# Design review: a minibinder for a rhodanese domain-containing protein

The target was a rhodanese domain-containing protein from Alteromonadaceae, possibly a single domain of a longer chain. The binder was a helical miniprotein of 78 residues.

Target sequence: MLICLLLLPVTAAAHNGFTDIAVNELHQNGFNGLIIDVRSATEYAEGHVPGAINIPFDKLDAHLATLGSISQPMLVYCRSGRRAGIALQSLAQLGYTSLSHLDGDMLQWQASQLPVTSSHE

Starting binder sequence: QLSDEEMIKILSDIYAYSDSDKELVEKFIKFFEKNGGVSPEEAIEALKEKFKNMKSWERIAGIFLIEAIEEYIKKINQ

A model of the two together, with the target as the first chain:
């Protein structure tokens, strides 16, 4: 059965050795895996990509159990890409094999006027 | 001399609150100078020394910061 191959996106956009996913692609197609916002809890609460979980880039090792298996598909973003780059390299060094970056991060998401989820107060 | 704890905290803070490499470097250099540092070149050496004992994200953040400081020094010397 080859149905799973036809349903998986085959994107070969490299950014520092990781697959890039455009903000409009994420919005239109979703992501079959974890969407991880590595910004601060305050930034996340003020507005984040719908469905994203918050694991600040400097606390990833404390939350590895949340990430599931080493093959868990993960899409990582921050505000502008710096923290995401650190997070992606950290996860790669730990052996995670299915890592992607949201190209343009929250700045591009906001510039494209895509919907956000917020947890005010 | 900056302790490991102080270095880790400043790395976390400047990456969370900086929007550009220029801003990142300027914040680190200001903090480094307040804590007895003299120059951006000395800041690079301090970061290299800390890499030996840093955890995964701290070491990666330190390497990226060194590269940004090196670019900062080049631009100042133009």
């Amino acid at each position: 059965m080859l149905i799973c191959l036809l349903l998986l996106p085959v994107t070969a956009a490299a950014h520092n050795g990781f697959t890039d996913i455009a903000v409009n692609e994420l919005h239109q197609n979703g992501f079959n895996g974890l969407i991880i916002d590595v910004r601060s809890a305050t930034e996340y609460a003020e507005g984040h990509v719908p469905g994203a979980i918050n694991i600040p880039f400097d606390k990833l090792d404390a939350h590895l159990a949340t990430l599931g298996s080493i093959s868990q598909p993960m899409l990582v973003y921050c505000r502008s890409g710096r923290r995401a780059g650190i997070a992606l390299q950290s996860l790669a060094q730990l052996g995670y094999t299915s890592l992607s970056h949201l190209d343009g991060d929250m700045l591009q998401w906001q510039a494209s006027q895509l919907p956000v989820t917020s947890s005010h107060e | 001399q900056l302790s490991d704890e102080e270095m880790i905290k400043i790395l976390s803070d400047i990456y969370a609150y900086s929007d550009s490499d220029k801003e990142l470097v300027e914040k680190f250099i200001k903090f480094f100078e307040k804590n007895g540092g003299v120059s951006p070149e000395e800041a690079i050496e301090a970061l290299k020394e800390k890499f030996k004992n840093m955890k995964s994200w701290e070491r990666i953040a330190g390497i990226f910061l060194i590269e940004a400081i090196e670019e900062y020094i080049k631009k100042i010397n133009q």

The target site combined loop residues, including Phe57, Asp58, Arg79 and Ser80, with a helical face running from Arg82 through Ile86 to Gln93. All structures were modeled, and every effect on binding is a prediction rather than a measurement.

In the starting binder, Tyr15 on helix 1 lay against target Phe57, Arg82 and Ile86, and binder Ser12 hydrogen-bonded to target Asp58. Binder Asp19 and Asp21 formed salt bridges with target Arg79 and Arg82, respectively. On binder helix 4, Trp57 met target Phe57 and Asp58, while Ile60 and Phe64 rested on the target helix. All mutations below are in the binder.

## 1. Ser20Glu

The predicted interaction made by the Ser20Glu variant lost strength against the running best, then the starting design. The loop serine had only grazed target Arg82. Glutamate offered a complementary charge, but it found no stable partner, and the binder shifted.

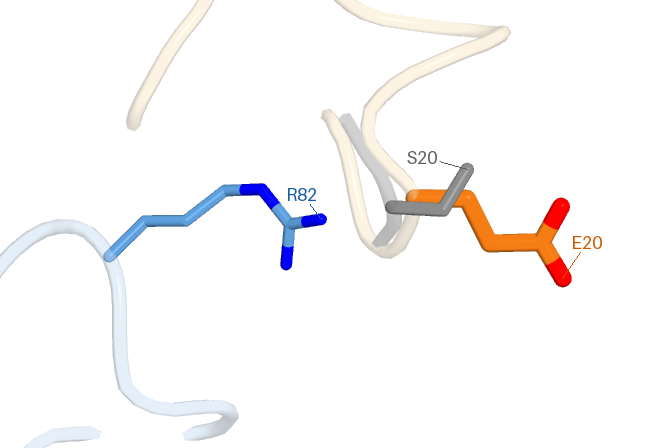
Ser20Glu near target Arg82, with the old binder laid onto the new pose (old side chain gray, new orange, target residues blue). Throughout, dashed lines are the polar contacts of just the one model drawn; the text follows the consensus of the predictions, so the two can differ.

## 2. Ser20Trp

Per the model, binding after Ser20Trp moved sharply downward relative to the running best. The complex could no longer be modeled reliably. Together with the glutamate result, this suggested that the loop beside target Arg82 suited a small residue.

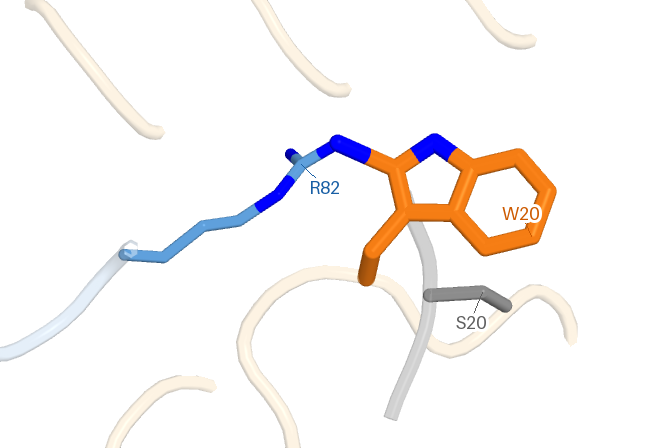
Ser20Trp beside target Arg82.

## 3. Asp21Gly and Trp57Tyr

With Asp21Gly and Trp57Tyr introduced, predicted affinity fell steeply, and the binder's placement became uncertain. Glycine removed the helix 2 carboxylate that had paired with target Arg82, while tyrosine replaced the larger ring that had covered target Phe57 and Asp58. Either mutation could have been responsible.

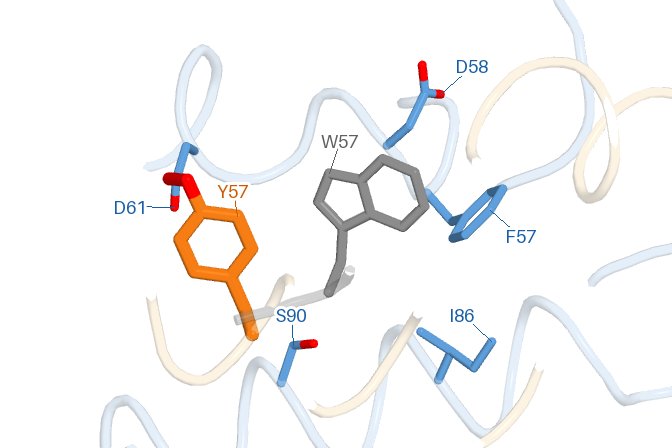
Trp57Tyr with target Phe57, Asp58, Asp61, Ile86 and Ser90.

## 4. Phe64Met

The Phe64Met variant was predicted to bind about as tightly as the running best and was not kept. Methionine, also hydrophobic, preserved the contact with target Ile86. In a shifted pose, binder Tyr17 reached target Arg83 and the binder's Ser18 backbone bonded to target Arg82. These gains may have offset the separation of binder Ser12 from target Asp58 and of binder Tyr15 from target Phe57.

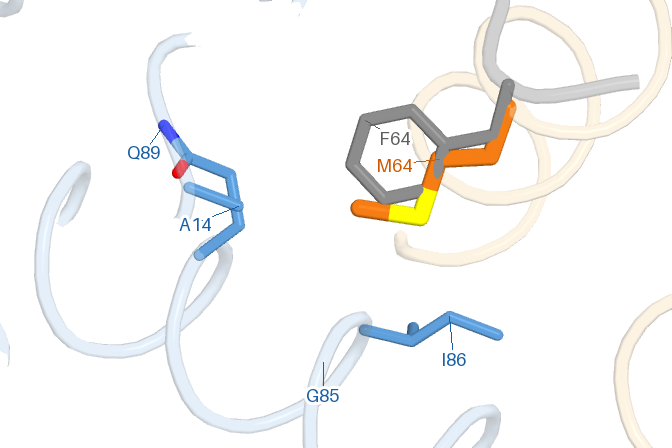
Phe64Met near target Gly85, Ile86 and Gln89, with the old binder laid onto the new pose.

## 5. Lys55Ala

With the running best as the baseline, Lys55Ala left computed affinity roughly unchanged and was not carried forward. The loop lysine had only brushed target Asp61, so its charge probably contributed little. Alanine made no lasting contact, and the binder shifted much as it had with Phe64Met.

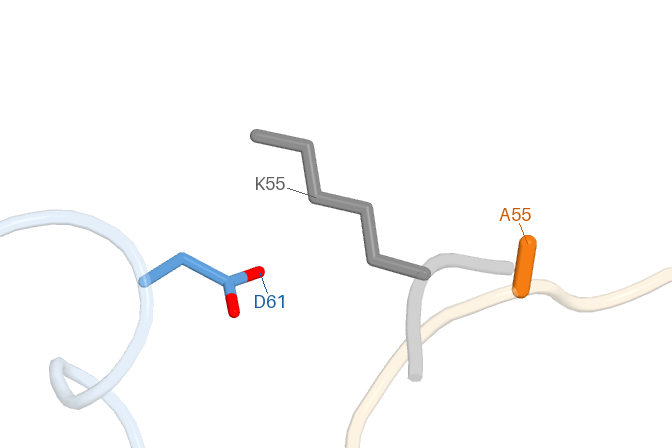
Lys55Ala beside target Asp61.

## 6. Asp21Gln and Trp57Lys

The modeled interaction made by the Asp21Gln and Trp57Lys variant lost strength against the running best. Neutral glutamine reduced the salt bridge with target Arg82 to a glancing contact. Lysine formed a new salt bridge with target Asp61, but gave up tryptophan's packing against target Phe57 and its hydrogen bond to the target Asp58 backbone. The new charge pair apparently did not cover the combined losses in the shifted pose.

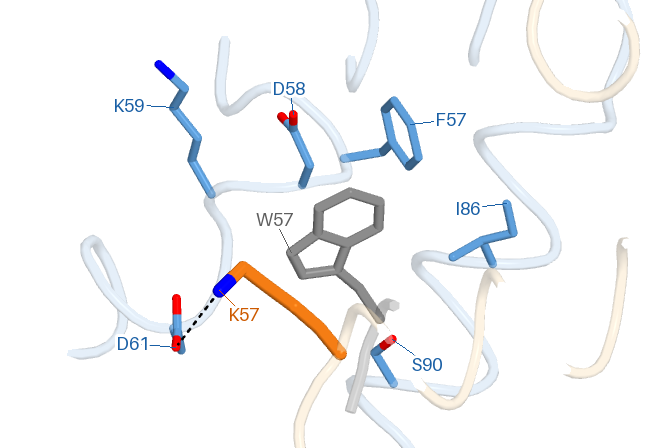
Trp57Lys with target Phe57, Asp58, Lys59 and Asp61.

## 7. Ala16Arg and Trp57Leu

Per the model, binding after Ala16Arg and Trp57Leu dropped far below the running best, and no dependable pose emerged. Binder Ala16 had sat close to target Arg83, where another arginine could cause repulsion or crowding. Leucine lacked tryptophan's broad ring and side-chain hydrogen-bond donor. The two effects could not be separated.

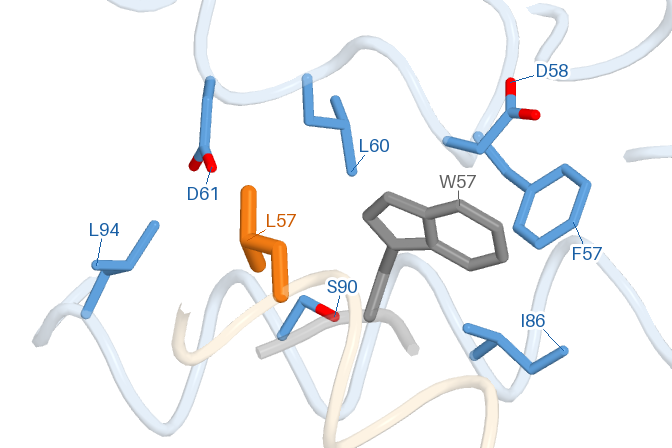
Trp57Leu with target Phe57, Asp58, Asp61 and Ile86.

## 8. Tyr15Asp

With Tyr15Asp introduced, predicted affinity fell sharply, leaving the binding mode unresolved. Tyrosine had spanned target Phe57, Arg82 and Ile86. A short, charged side chain was probably a poor match for this partly hydrophobic surface, despite the nearby arginine.

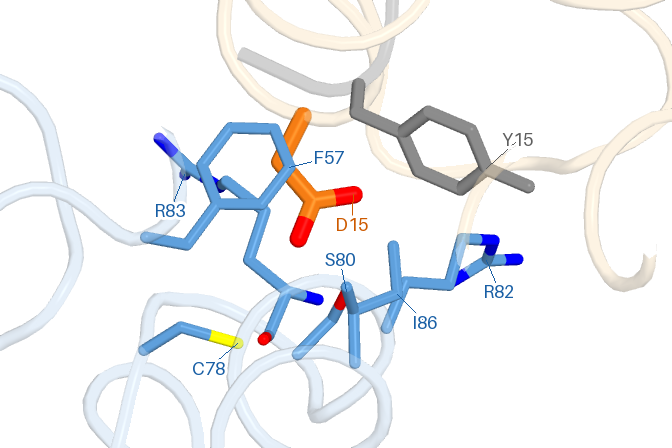
Tyr15Asp laid onto the earlier design's pose, near target Phe57, Arg82, Arg83 and Ile86.

## 9. Ile60Trp and Phe64Val

The modeled complex carrying Ile60Trp and Phe64Val was about as tight as the running best, which stayed in place. Tryptophan lost isoleucine's contact with target Ile86, but remained against target Gln89 and Ser90 and hydrogen-bonded to target Gln93. Valine still reached target Ile86. With a shift in pose, this face of helix 4 seemed able to accommodate differently distributed hydrophobic bulk.

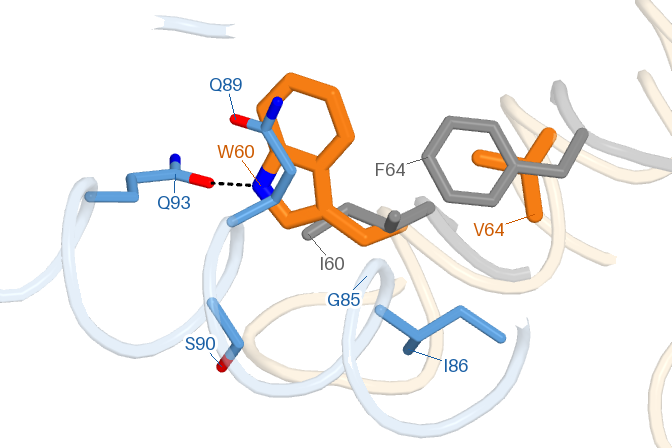
Ile60Trp and Phe64Val with target Gly85, Ile86, Gln89, Ser90 and Gln93.

## 10. Tyr15Ile and Ile60Ala

Against the running best, Tyr15Ile and Ile60Ala greatly lowered predicted affinity, and the binder could not be placed with confidence. Both original residues had touched target Ile86. Shrinking them together probably removed too much packing, though neither could be blamed alone.

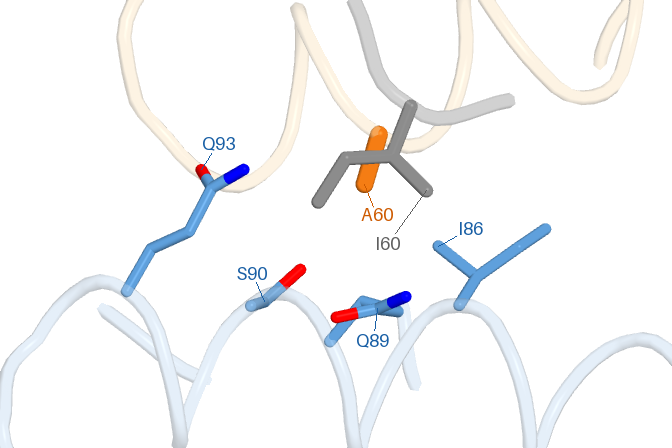
Ile60Ala laid onto the earlier design's pose, near target Ile86, Gln89, Ser90 and Gln93.

## 11. Ala16Gly and Trp57Tyr

The predicted interaction made by the Ala16Gly and Trp57Tyr variant was far weaker than that of the running best, and its geometry was uncertain. Glycine may have loosened binder helix 1 near target Arg83, while tyrosine may have fitted target Phe57 and Asp58 less well than tryptophan.

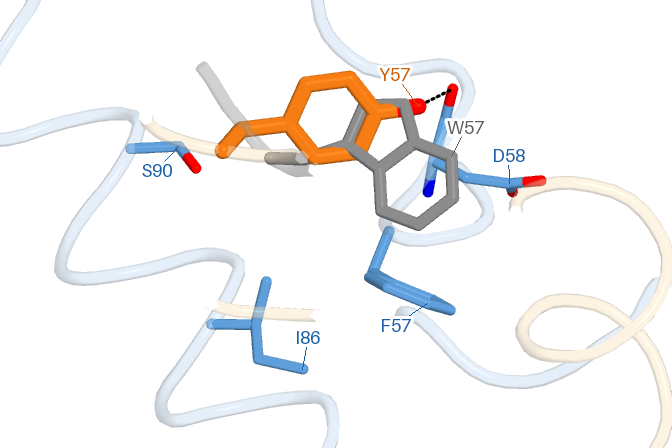
Trp57Tyr with target Phe57, Asp58, Ile86 and Ser90.

## 12. Ser56Gly

Per the model, binding after Ser56Gly moved upward, and this variant became the running best. Serine had skimmed target Ser90 and Gln93, whereas glycine made no persistent contact. Binder Ala16, Tyr17 and Ser18 engaged target Phe57, Arg83 and Arg82, respectively. Binder Ser12 and Trp57 lost their hydrogen bonds to target Asp58, and binder Tyr15 left target Phe57.

The same changes had accompanied Lys55Ala without benefit, so they did not explain the gain. Glycine may instead have eased the turn into helix 4.

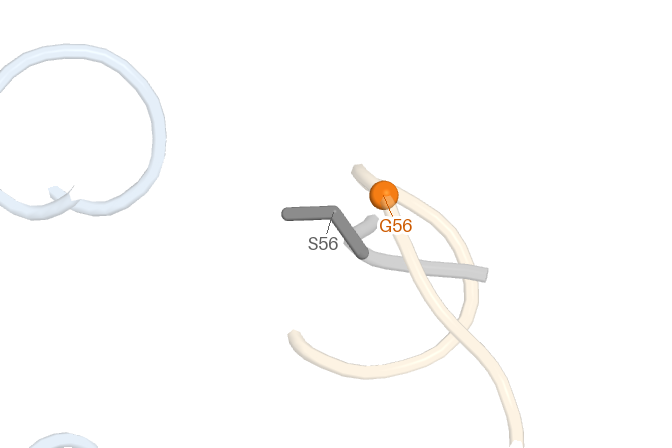
Ser56Gly, with the old binder laid onto the new pose and no target residue close enough to draw.

## 13. Leu47Thr

With Leu47Thr introduced, computed affinity rose, and the mutation joined Ser56Gly in the running best. Neither residue at this helix 3 position steadily touched the target, and binder Ala61 lost its contact with target Ile86. The contacts did not account for the improvement.

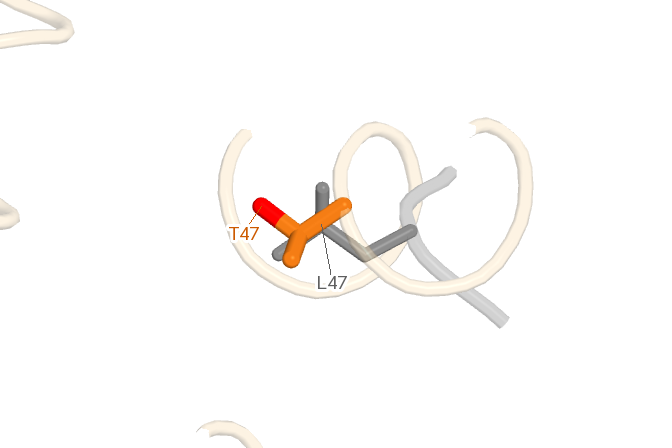
Leu47Thr, with no target residue close enough to draw.

## 14. Tyr17Ser

The Tyr17Ser variant was predicted to bind less tightly than the running best. The helix 1 tyrosine had lain against target Arg83, which serine did not reliably reach. Aromatic rings pack well against arginine, and regaining the contact between binder Ala61 and target Ile86 apparently did not compensate.

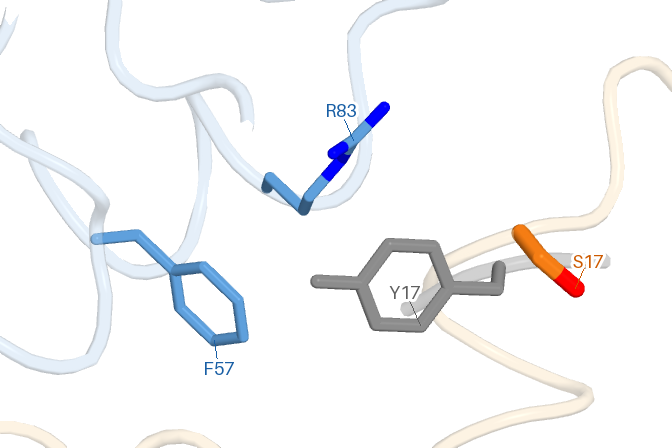
Tyr17Ser with target Phe57 and Arg83.

## 15. Asp19Trp

With the running best as the baseline, Asp19Trp greatly lowered expected affinity and yielded no trustworthy pose. The loop aspartate had formed a salt bridge with target Arg79. Lost charge, added bulk or both could explain the decline.

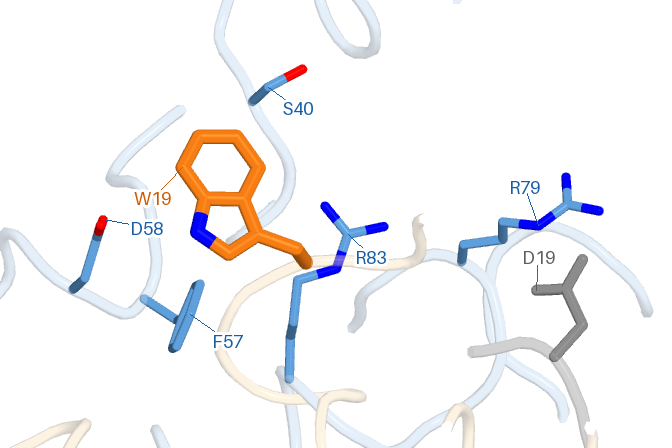
Asp19Trp laid onto the earlier design's pose, near target Phe57, Asp58, Arg79 and Arg83.

## 16. Tyr15Asp

The modeled interaction made by Tyr15Asp, now alongside Ser56Gly and Leu47Thr, lost much strength against the running best. The pose was again unresolved. Tyrosine had by then been resting only on target Arg82 and Ile86, suggesting that its value did not depend on target Phe57.

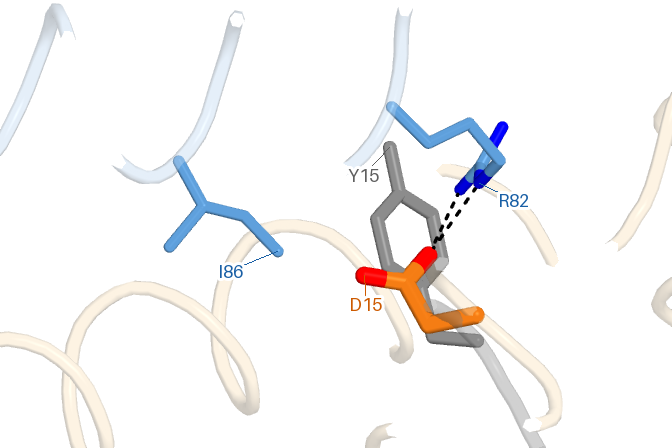
Tyr15Asp with target Arg82 and Ile86.

## 17. Tyr17Gln and Phe64Arg

Per the model, binding after Tyr17Gln and Phe64Arg moved steeply downward from the running best. Glutamine scarcely reached target Arg83. Arginine stayed against target Gly85 and hydrogen-bonded to target Gln89, but lost phenylalanine's contact with target Ile86, which methionine and valine had preserved. Both losses of packing may have contributed.

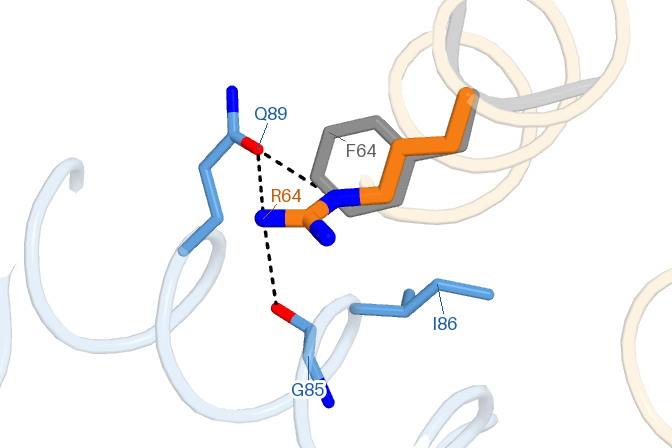
Phe64Arg with target Gly85, Ile86 and Gln89.

## 18. Phe51Leu and Ile60Val

With Phe51Leu and Ile60Val introduced, predicted affinity rose, and both entered the running best. Binder position 51, on helix 3, had no stable target contact before or after. Valine released target Gln93 but still covered target Ile86, Gln89 and Ser90. Elsewhere, the binder's Ser18 backbone bonded to target Ser80, and binder Asp19 settled against target Arg79 and Ser80. This closer loop fit may have helped, but neither mutation could be credited alone.

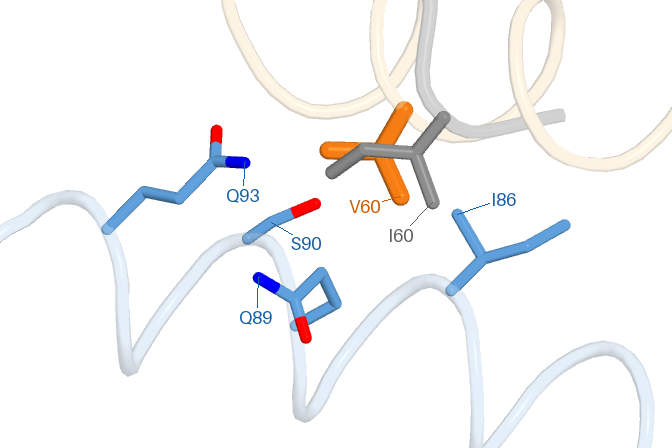
Ile60Val with target Ile86, Gln89, Ser90 and Gln93.

## 19. Ala16Gly and Trp57Tyr

The modeled complex carrying Ala16Gly and Trp57Tyr was far less tight than the updated running best. Glycine lost alanine's packing against target Arg83. Tyrosine still met target Phe57 and Asp58, but lacked the hydrogen bond to the latter's backbone that binder Trp57 had by then regained. Binder Asp19 also withdrew from target Ser80. A new hydrogen bond between binder Tyr17 and target Arg83 apparently could not offset these losses.

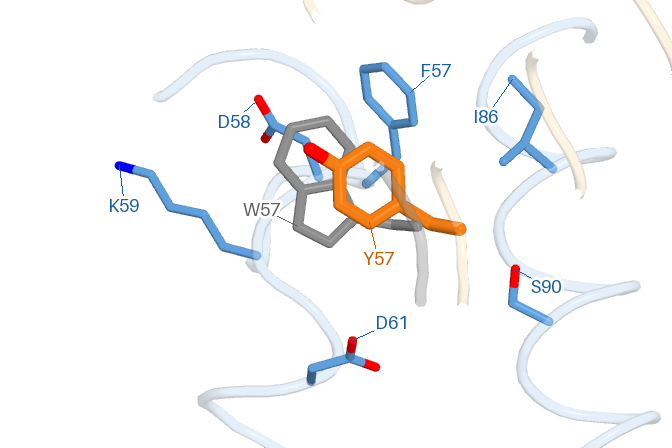
Trp57Tyr with target Phe57, Asp58, Lys59 and Asp61.

## The final design and what the target favored

The overall best was variant 18, carrying Leu47Thr, Phe51Leu, Ser56Gly and Ile60Val. Its predicted binding was far better than that of the starting design, and its interface was modeled with confidence.

Final binder sequence: QLSDEEMIKILSDIYAYSDSDKELVEKFIKFFEKNGGVSPEEAIEATKEKLKNMKGWERVAGIFLIEAIEEYIKKINQ

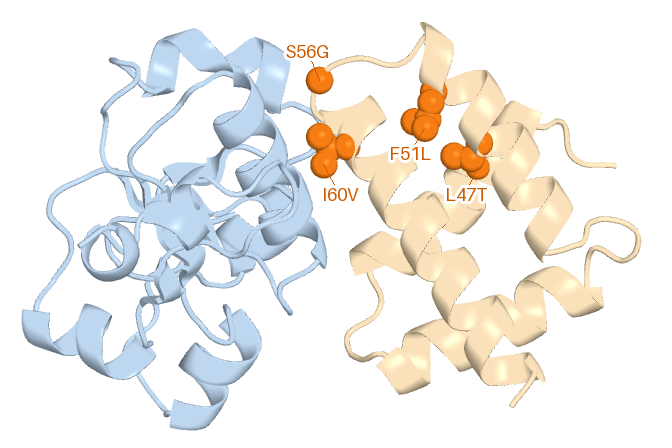
The final complex, with the target pale blue, the binder pale orange and side chains that differ from the start as orange spheres.

The predictions favored aromatic and acidic residues around the target's arginines. Binder Tyr15 covered target Arg82 and Ile86, binder Ala16 and Tyr17 met target Arg83, and binder Asp19 and Asp21 paired with target Arg79 and Arg82. The binder's Ser18 and Ser20 added backbone hydrogen bonds.

On binder helix 4, the predictions favored Trp57 against target Phe57 and Asp58, although it was never mutated alone, and hydrophobic residues at 60, 61 and 64 around target Ile86. Positions 60 and 64 tolerated some variation in size. Outside the direct contacts, Gly56 and Thr47 were favored for unclear reasons.

The binder changes to avoid, by these predictions, were aspartate at 15, loss of the ring at 17, tryptophan at 19 and larger side chains at 20. Evidence from paired mutations also argued against glycine or arginine at 16, loss of the charge at 21 and arginine at 64.